The target was a SnoaL-like domain-containing protein from Sphingomonadales.

Target sequence (possibly a single domain of the protein): MFTGPLEDRLAIHELNGTYADGVVRADAETWASVWAEDADWDLMGHQTHGRDAIVAFWKGAMGGLQAVSFHCVPCMIEVTGNTAKSRVQTQEILKPRDGKARHVGGLYEDELRKVDGRWLFTSRTFKIIAEFGVEG

Starting nanobody (VHH), numbered sequentially rather than by an antibody scheme: QLQLVESGGGLVQPGGSLRLSCEASGFTVSSANMYWYRQAPGKQRELVAFITTDGEIVYADSVKGRFTISRDNAKNTVYLQMNSLRPEDTAIYYCAKLGPDGTLLDVYWGKGTPVTVSS

All structures and binding outcomes described here were predicted computationally, and none was measured.

## Mutant 1: L104P

L104P replaced a binder CDR3 leucine that lay against target W41, L43, F57 and A61. After this replacement, the binder was predicted to bind more loosely, and the starting design remained the reference. Proline no longer reached target W41, and hydrogen bonds were lost from binder Q44 to target D42 and from the backbone of binder R45 and L47 to that of target Q47. Its short, rigid ring probably filled the hydrophobic patch less well and shifted the binder.

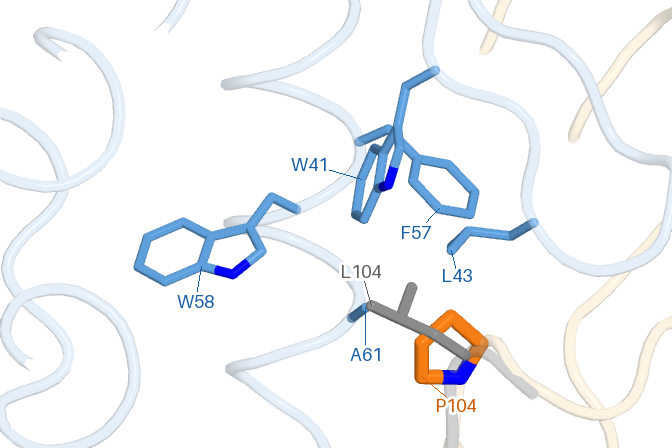
L104P beside target W41, L43, F57 and A61, with the old side chain in gray, the new one in orange and target residues in blue. Dashes in these pictures mark polar contacts in a single prediction; the text goes by what most predictions agree on, which may be fewer bonds.

## Mutant 2: V107M

V107M changed a CDR3 valine that rested on target H46. The modelling pointed to a large gain in affinity, and this mutant became the reference. Methionine touched the same histidine, so no new partner explained the gain. Its longer, more flexible side chain may have fitted the imidazole ring better than a short, branched one.

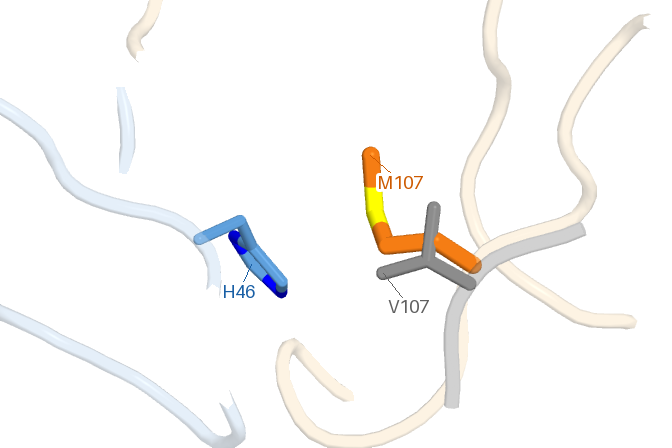
V107M beside target H46.

## Mutant 3: Y35F

Y35F removed the hydroxyl from a CDR1 tyrosine in contact with target F57. On evaluation, the replacement badly hurt predicted binding. Phenylalanine still met F57, but hydrogen bonds that the reference made from binder Y37 to target H46 and from binder Q44 to target D42 were absent. The hydroxyl may have helped to position the neighboring framework, although it showed no bond of its own to the target.

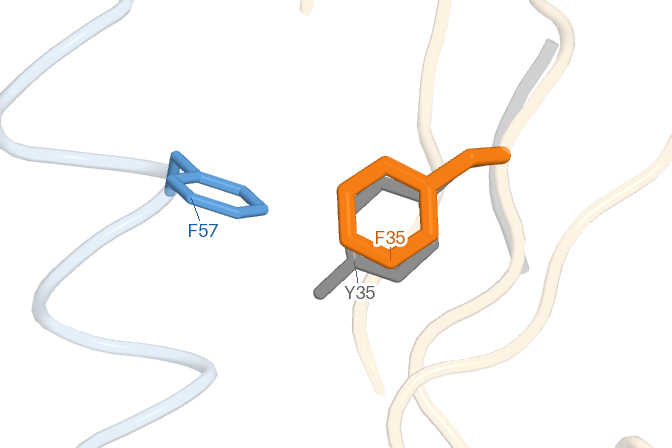
Y35F beside target F57.

## Mutant 4: L98F

L98F enlarged a CDR3 residue that touched target A61. With phenylalanine there, the binder was expected to bind less tightly than the reference. The ring reached target F57 as well as A61, while binder Y37 lost its hydrogen bond to target H46. The extra bulk probably disturbed the surrounding interface more than the added contact was worth.

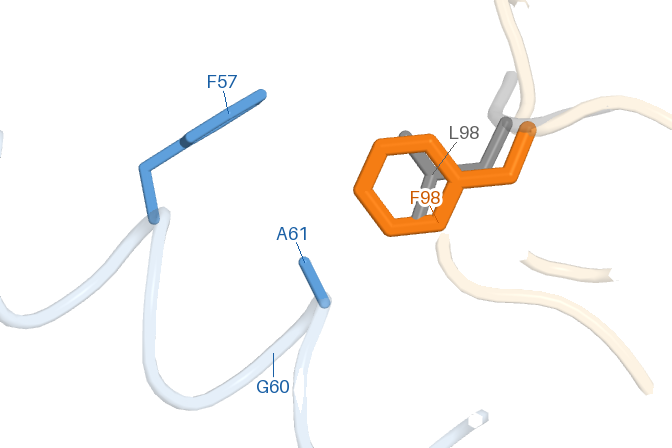
L98F with target F57, G60 and A61.

## Mutant 5: N33F

N33F replaced a CDR1 asparagine that hydrogen-bonded to the backbone of target G60. The computed result was a large loss in affinity. Phenylalanine lay against G60 but could not supply the bond. Glycine offers little besides backbone, so a small polar partner probably suited this spot better than a large hydrophobic ring.

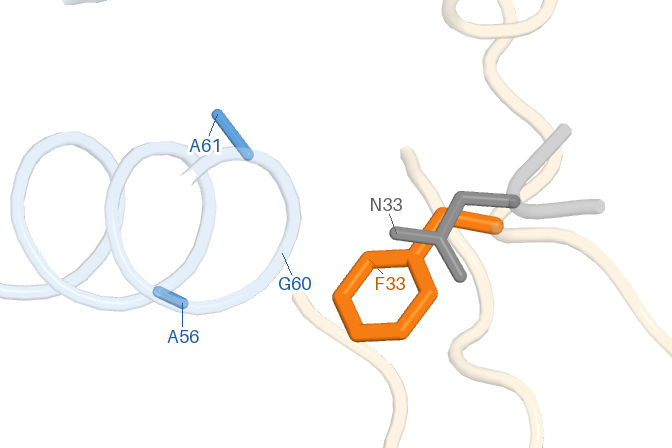
N33F with target A56, G60 and A61.

## Mutant 6: G102A

G102A added a methyl group to a CDR3 glycine that only grazed target A61 and L65. The replacement severely impaired modelled binding. Alanine made the same marginal contacts, but binder Y37 and M107 both lost their hold on target H46. Because glycine permits backbone conformations that other residues disfavor, a change in loop shape was a plausible cause.

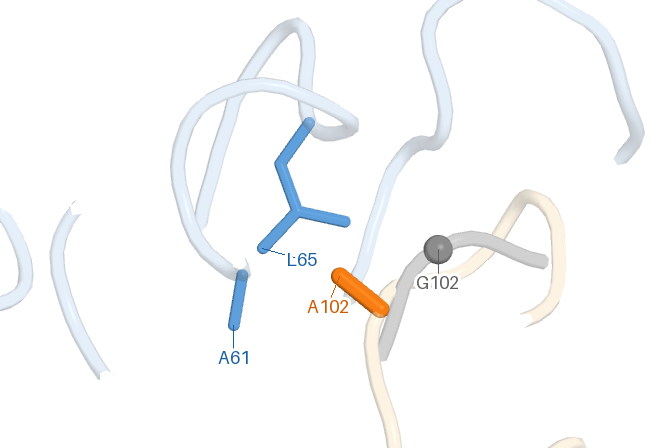
G102A near target A61 and L65.

## Mutant 7: T103Y

T103Y replaced a CDR3 threonine that touched target L94 and hydrogen-bonded to target R102. After the change, the binder was predicted to hold the target more weakly. Tyrosine retained L94 and reached target L65, but the bond to R102 was gone. The wider hydrophobic contact apparently did not make up for a well-placed threonine hydroxyl.

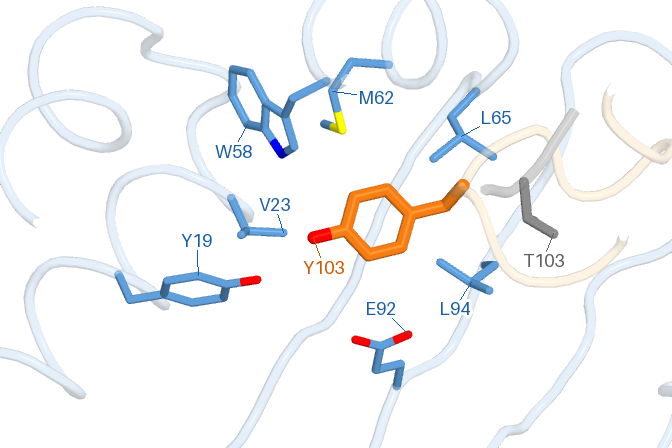
T103Y among target residues including M62, L65, E92 and L94.

## Mutant 8: F50R

F50R put a positive charge in CDR2, where phenylalanine had rested on the helical target residues A56 and F57. The prediction indicated a steep drop in affinity. The mutant could not be placed reliably on the target, so its contacts were unknown. A charged side chain was presumably a poor match for this nonpolar surface.

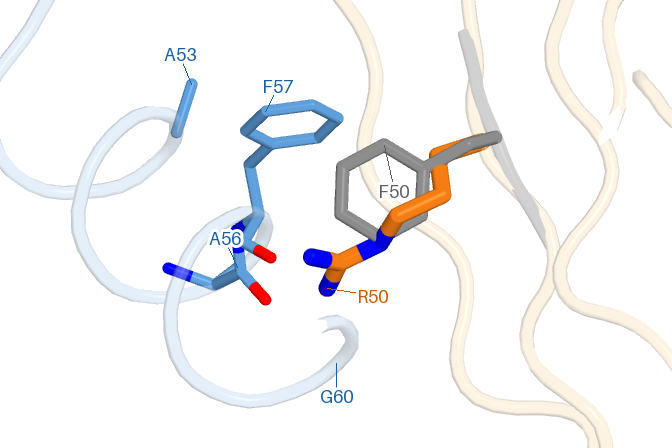
F50R superimposed on the pose of the reference, with target A53, A56, F57 and G60.

## Mutant 9: F50D

F50D exchanged the same CDR2 ring, the partner of target A56 and F57, for a short acidic side chain. Computed binding suffered greatly. Aspartate only brushed F57, and the hydrogen bond from binder Y37 to target H46 disappeared. Together with F50R, this suggested that the helix needed hydrophobic cover that neither charged residue could provide.

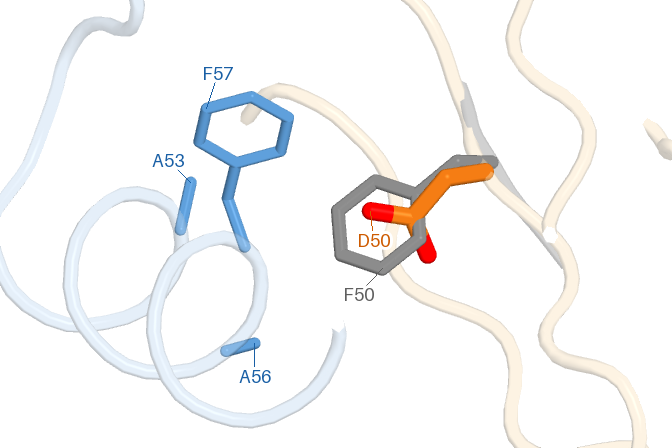
F50D with target A53, A56 and F57.

## Mutant 10: L105Y

L105Y changed a CDR3 leucine that sat on the target strand residues V104, F126 and I128. After this replacement, the binder was predicted to bind more tightly, and V107M/L105Y became the reference. On the target, tyrosine kept F126 and I128, gave up V104, and added L43, E92 and L94, including a hydrogen bond to E92. It probably suited a mostly hydrophobic site containing an acidic group, with the ring covering nonpolar side chains and the hydroxyl meeting the carboxylate.

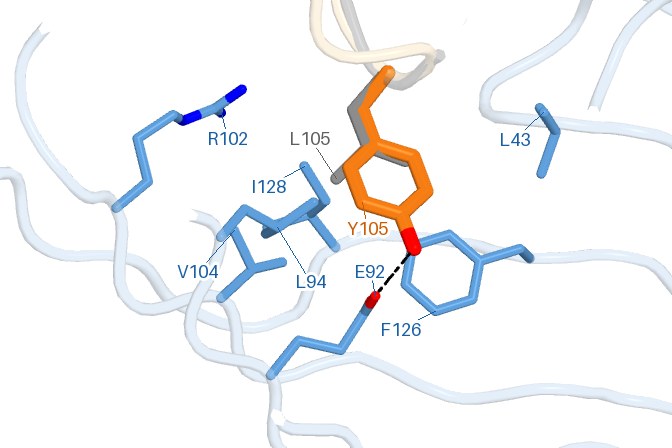
L105Y with target L43, E92, L94, V104, F126 and I128.

## Mutant 11: F50I

F50I substituted a branched aliphatic residue for the CDR2 ring lying over target A56 and F57. The likely result, as modelled, was lower affinity than that of the new reference. Isoleucine kept both partners, while binder R45 gained contact with target H46 and binder M107 with target F57. The contacts alone did not explain the loss, but a flat ring may have covered the helix more closely.

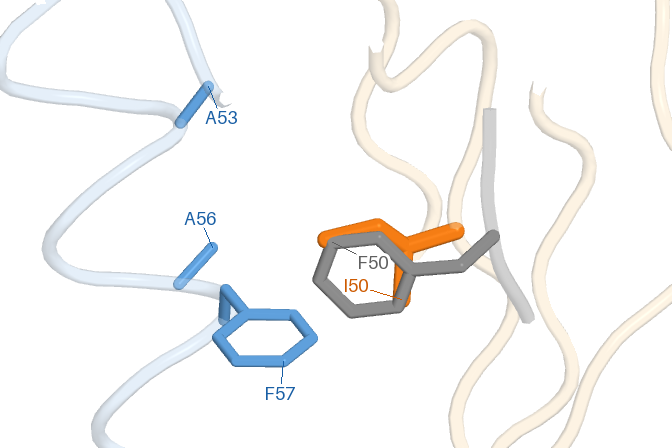
F50I with target A53, A56 and F57.

## Mutant 12: Y35W

Y35W placed a larger ring at the CDR1 position facing target F57. This strongly reduced predicted binding. Tryptophan still touched F57, and binder N33 settled against target G60. However, binder L104 lost target W41, and target H46 lost both its hydrogen bond with binder Y37 and its contact with binder M107. Taken with Y35F, the result suggested that both the size and the hydroxyl of tyrosine helped to keep nearby contacts aligned.

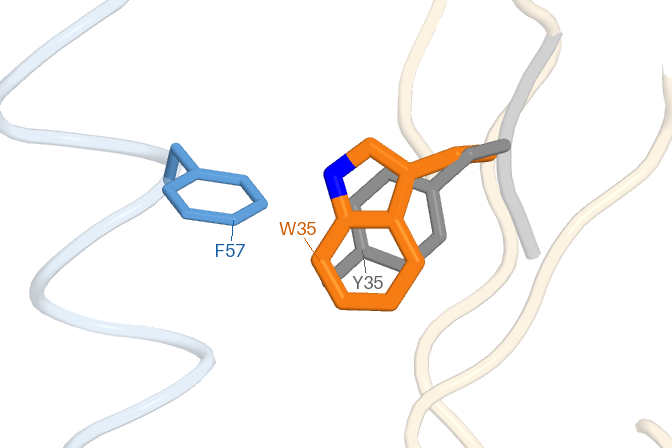
Y35W beside target F57.

## Mutant 13: L98D

L98D introduced an acid in place of the CDR3 leucine touching target A61. Afterward, the binder was expected to bind about as before, and the reference was kept. Aspartate had no consistent target partner. Binder Q44 gained contact with target Q47, while binder T103 and L104 lost target L94 and L43, respectively. The leucine's contact probably contributed little, and the position seemed to tolerate a smaller residue better than the bulk of L98F.

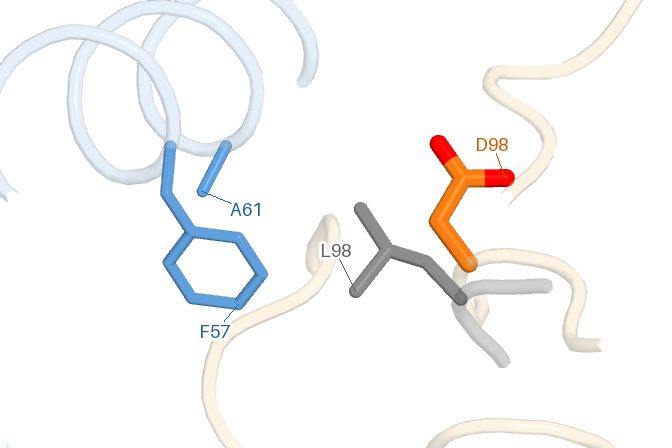
L98D near target F57 and A61.

## Mutant 14: M107T

M107T shortened the CDR3 side chain that lay on target H46. The calculations indicated a major loss in affinity. Threonine made no lasting contact with the target, binder Y37 lost its hydrogen bond to H46, and binder Y105 parted from target L43. Threonine is short and β-branched like the original valine, which supported the inference that this position benefited from methionine's nonpolar reach.

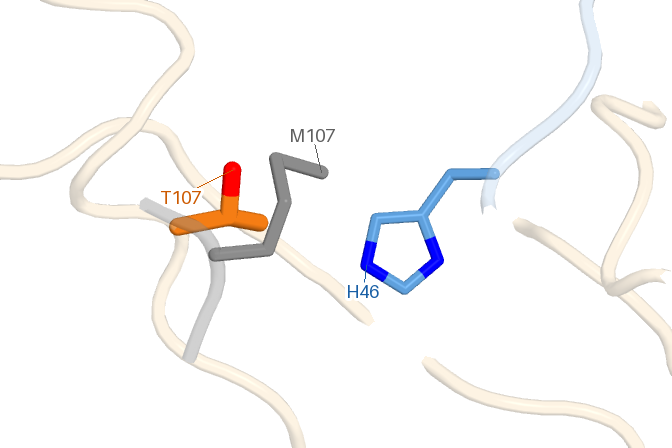
M107T beside target H46.

## Mutant 15: Y105A

Y105A truncated the CDR3 tyrosine that contacted target L43, L94, F126 and I128 and hydrogen-bonded to target E92. When evaluated, the replacement sharply weakened computed binding. Alanine retained only F126, and neighboring binder L104 lost target L43. The order of alanine, leucine and tyrosine suggested that this site rewarded a side chain large enough to fill it, although the contributions of ring and hydroxyl were not separated.

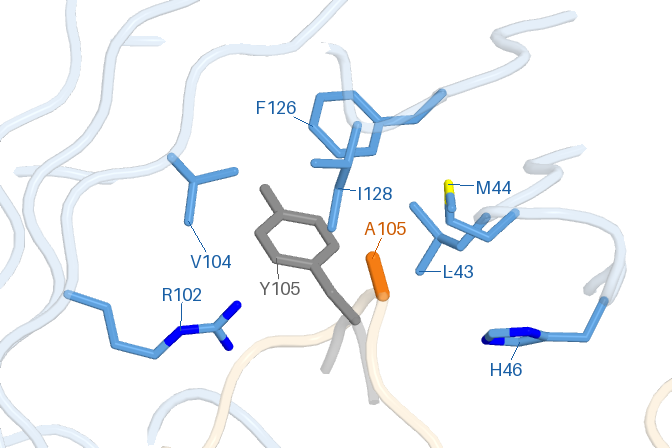
Y105A among target residues including L43, V104, F126 and I128.

## Mutant 16: D101Y

D101Y replaced a CDR3 aspartate that formed a salt bridge with target R102 in the reference. With this change, the binder was predicted to bind more loosely. Tyrosine leaned on target P96 and hydrogen-bonded to the backbone of target E135. These interactions were apparently worth less than the lost charge pair.

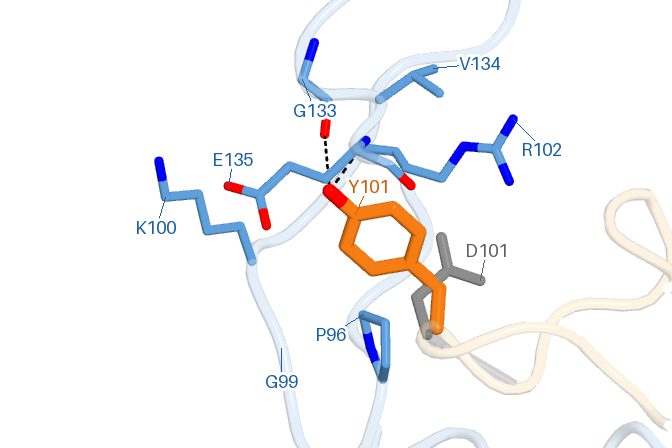
D101Y with target P96, R102, V134 and E135.

## Mutant 17: D101R

D101R reversed the charge of the same CDR3 partner of target R102. The modelled outcome was a decline in affinity. Arginine touched target R102 and V134, bringing like charges close together. Since neutral tyrosine had also fallen short, removal of the salt bridge was the likely common cause, with repulsion possibly contributing here.

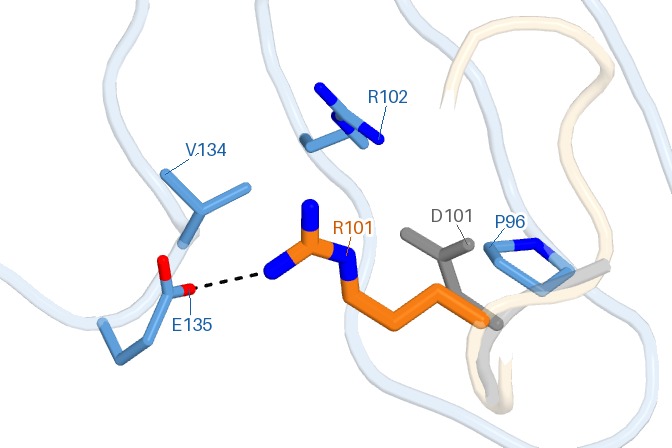
D101R with target P96, R102, V134 and E135.

## Mutant 18: F50L

F50L put leucine in place of the CDR2 phenylalanine covering target A56 and F57. The replacement hurt predicted binding and was not carried forward. Leucine met both residues, and binder L98 and M107 also came into contact with target F57, so no missing partner accounted for the result. Across the mutants at this position, aliphatic residues cost less than charged ones, suggesting that hydrophobicity mattered and that the aromatic ring fitted best.

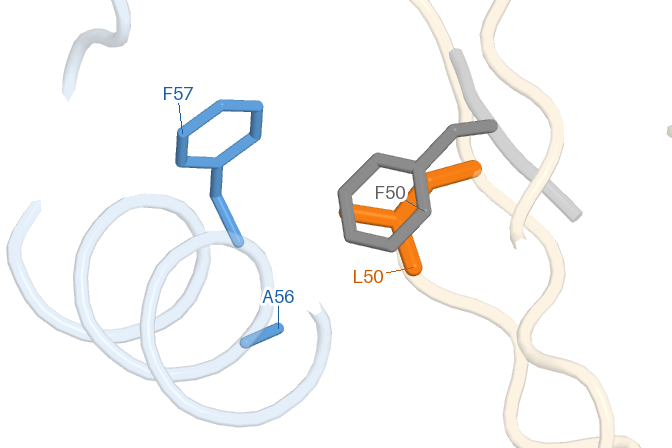
F50L with target A56 and F57.

## Final design and target preferences

The best design was V107M/L105Y. It was predicted to bind far better than the starting nanobody, and its interface was modelled with confidence.

Final sequence: QLQLVESGGGLVQPGGSLRLSCEASGFTVSSANMYWYRQAPGKQRELVAFITTDGEIVYADSVKGRFTISRDNAKNTVYLQMNSLRPEDTAIYYCAKLGPDGTLYDMYWGKGTPVTVSS

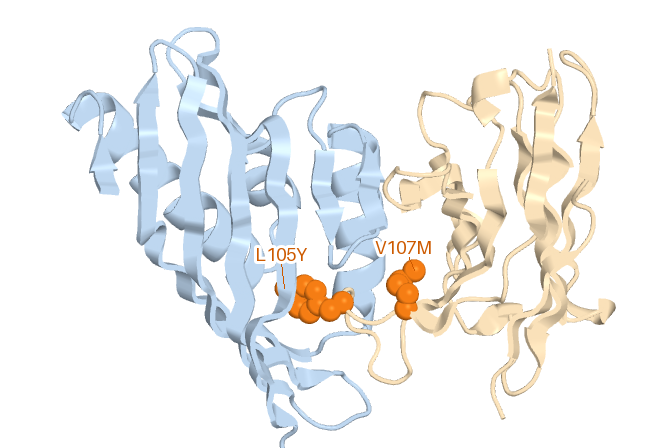
The whole final complex, with the target in pale blue, the binder in pale orange and the side chains changed by V107M/L105Y as orange spheres.

The predictions favored a binder whose CDR3 supplied well-fitted, largely hydrophobic side chains: leucine at 104 against target W41, L43, F57 and A61, tyrosine at 105 across the target strands with a hydrogen bond to target E92, and a long, flexible methionine at 107 on target H46. Against the target helix, they favored the aromatic binder residues Y35 and F50 over every alternative tried.

The favored polar residues were binder N33 for the backbone of target G60, and a small hydroxyl-bearing T103 and acidic D101 for target R102, which also paired with binder D106. In the framework, binder Y37 and W109 met target H46, binder Q44 bonded to target D42, and the backbone of binder R45 and L47 paired with that of the target around G45 and Q47. Binder V58 in CDR2 covered target A53 and A56. D106, V58 and the framework positions were not varied, so their importance was inferred from contacts alone.

The predictions disfavored charge at binder position 50, proline at 104, short side chains at 105 and 107, added bulk at 35 and 98, and even a methyl group on G102. They also disfavored trading an existing hydrogen bond or salt bridge for a larger side chain, even one that touched more of the target.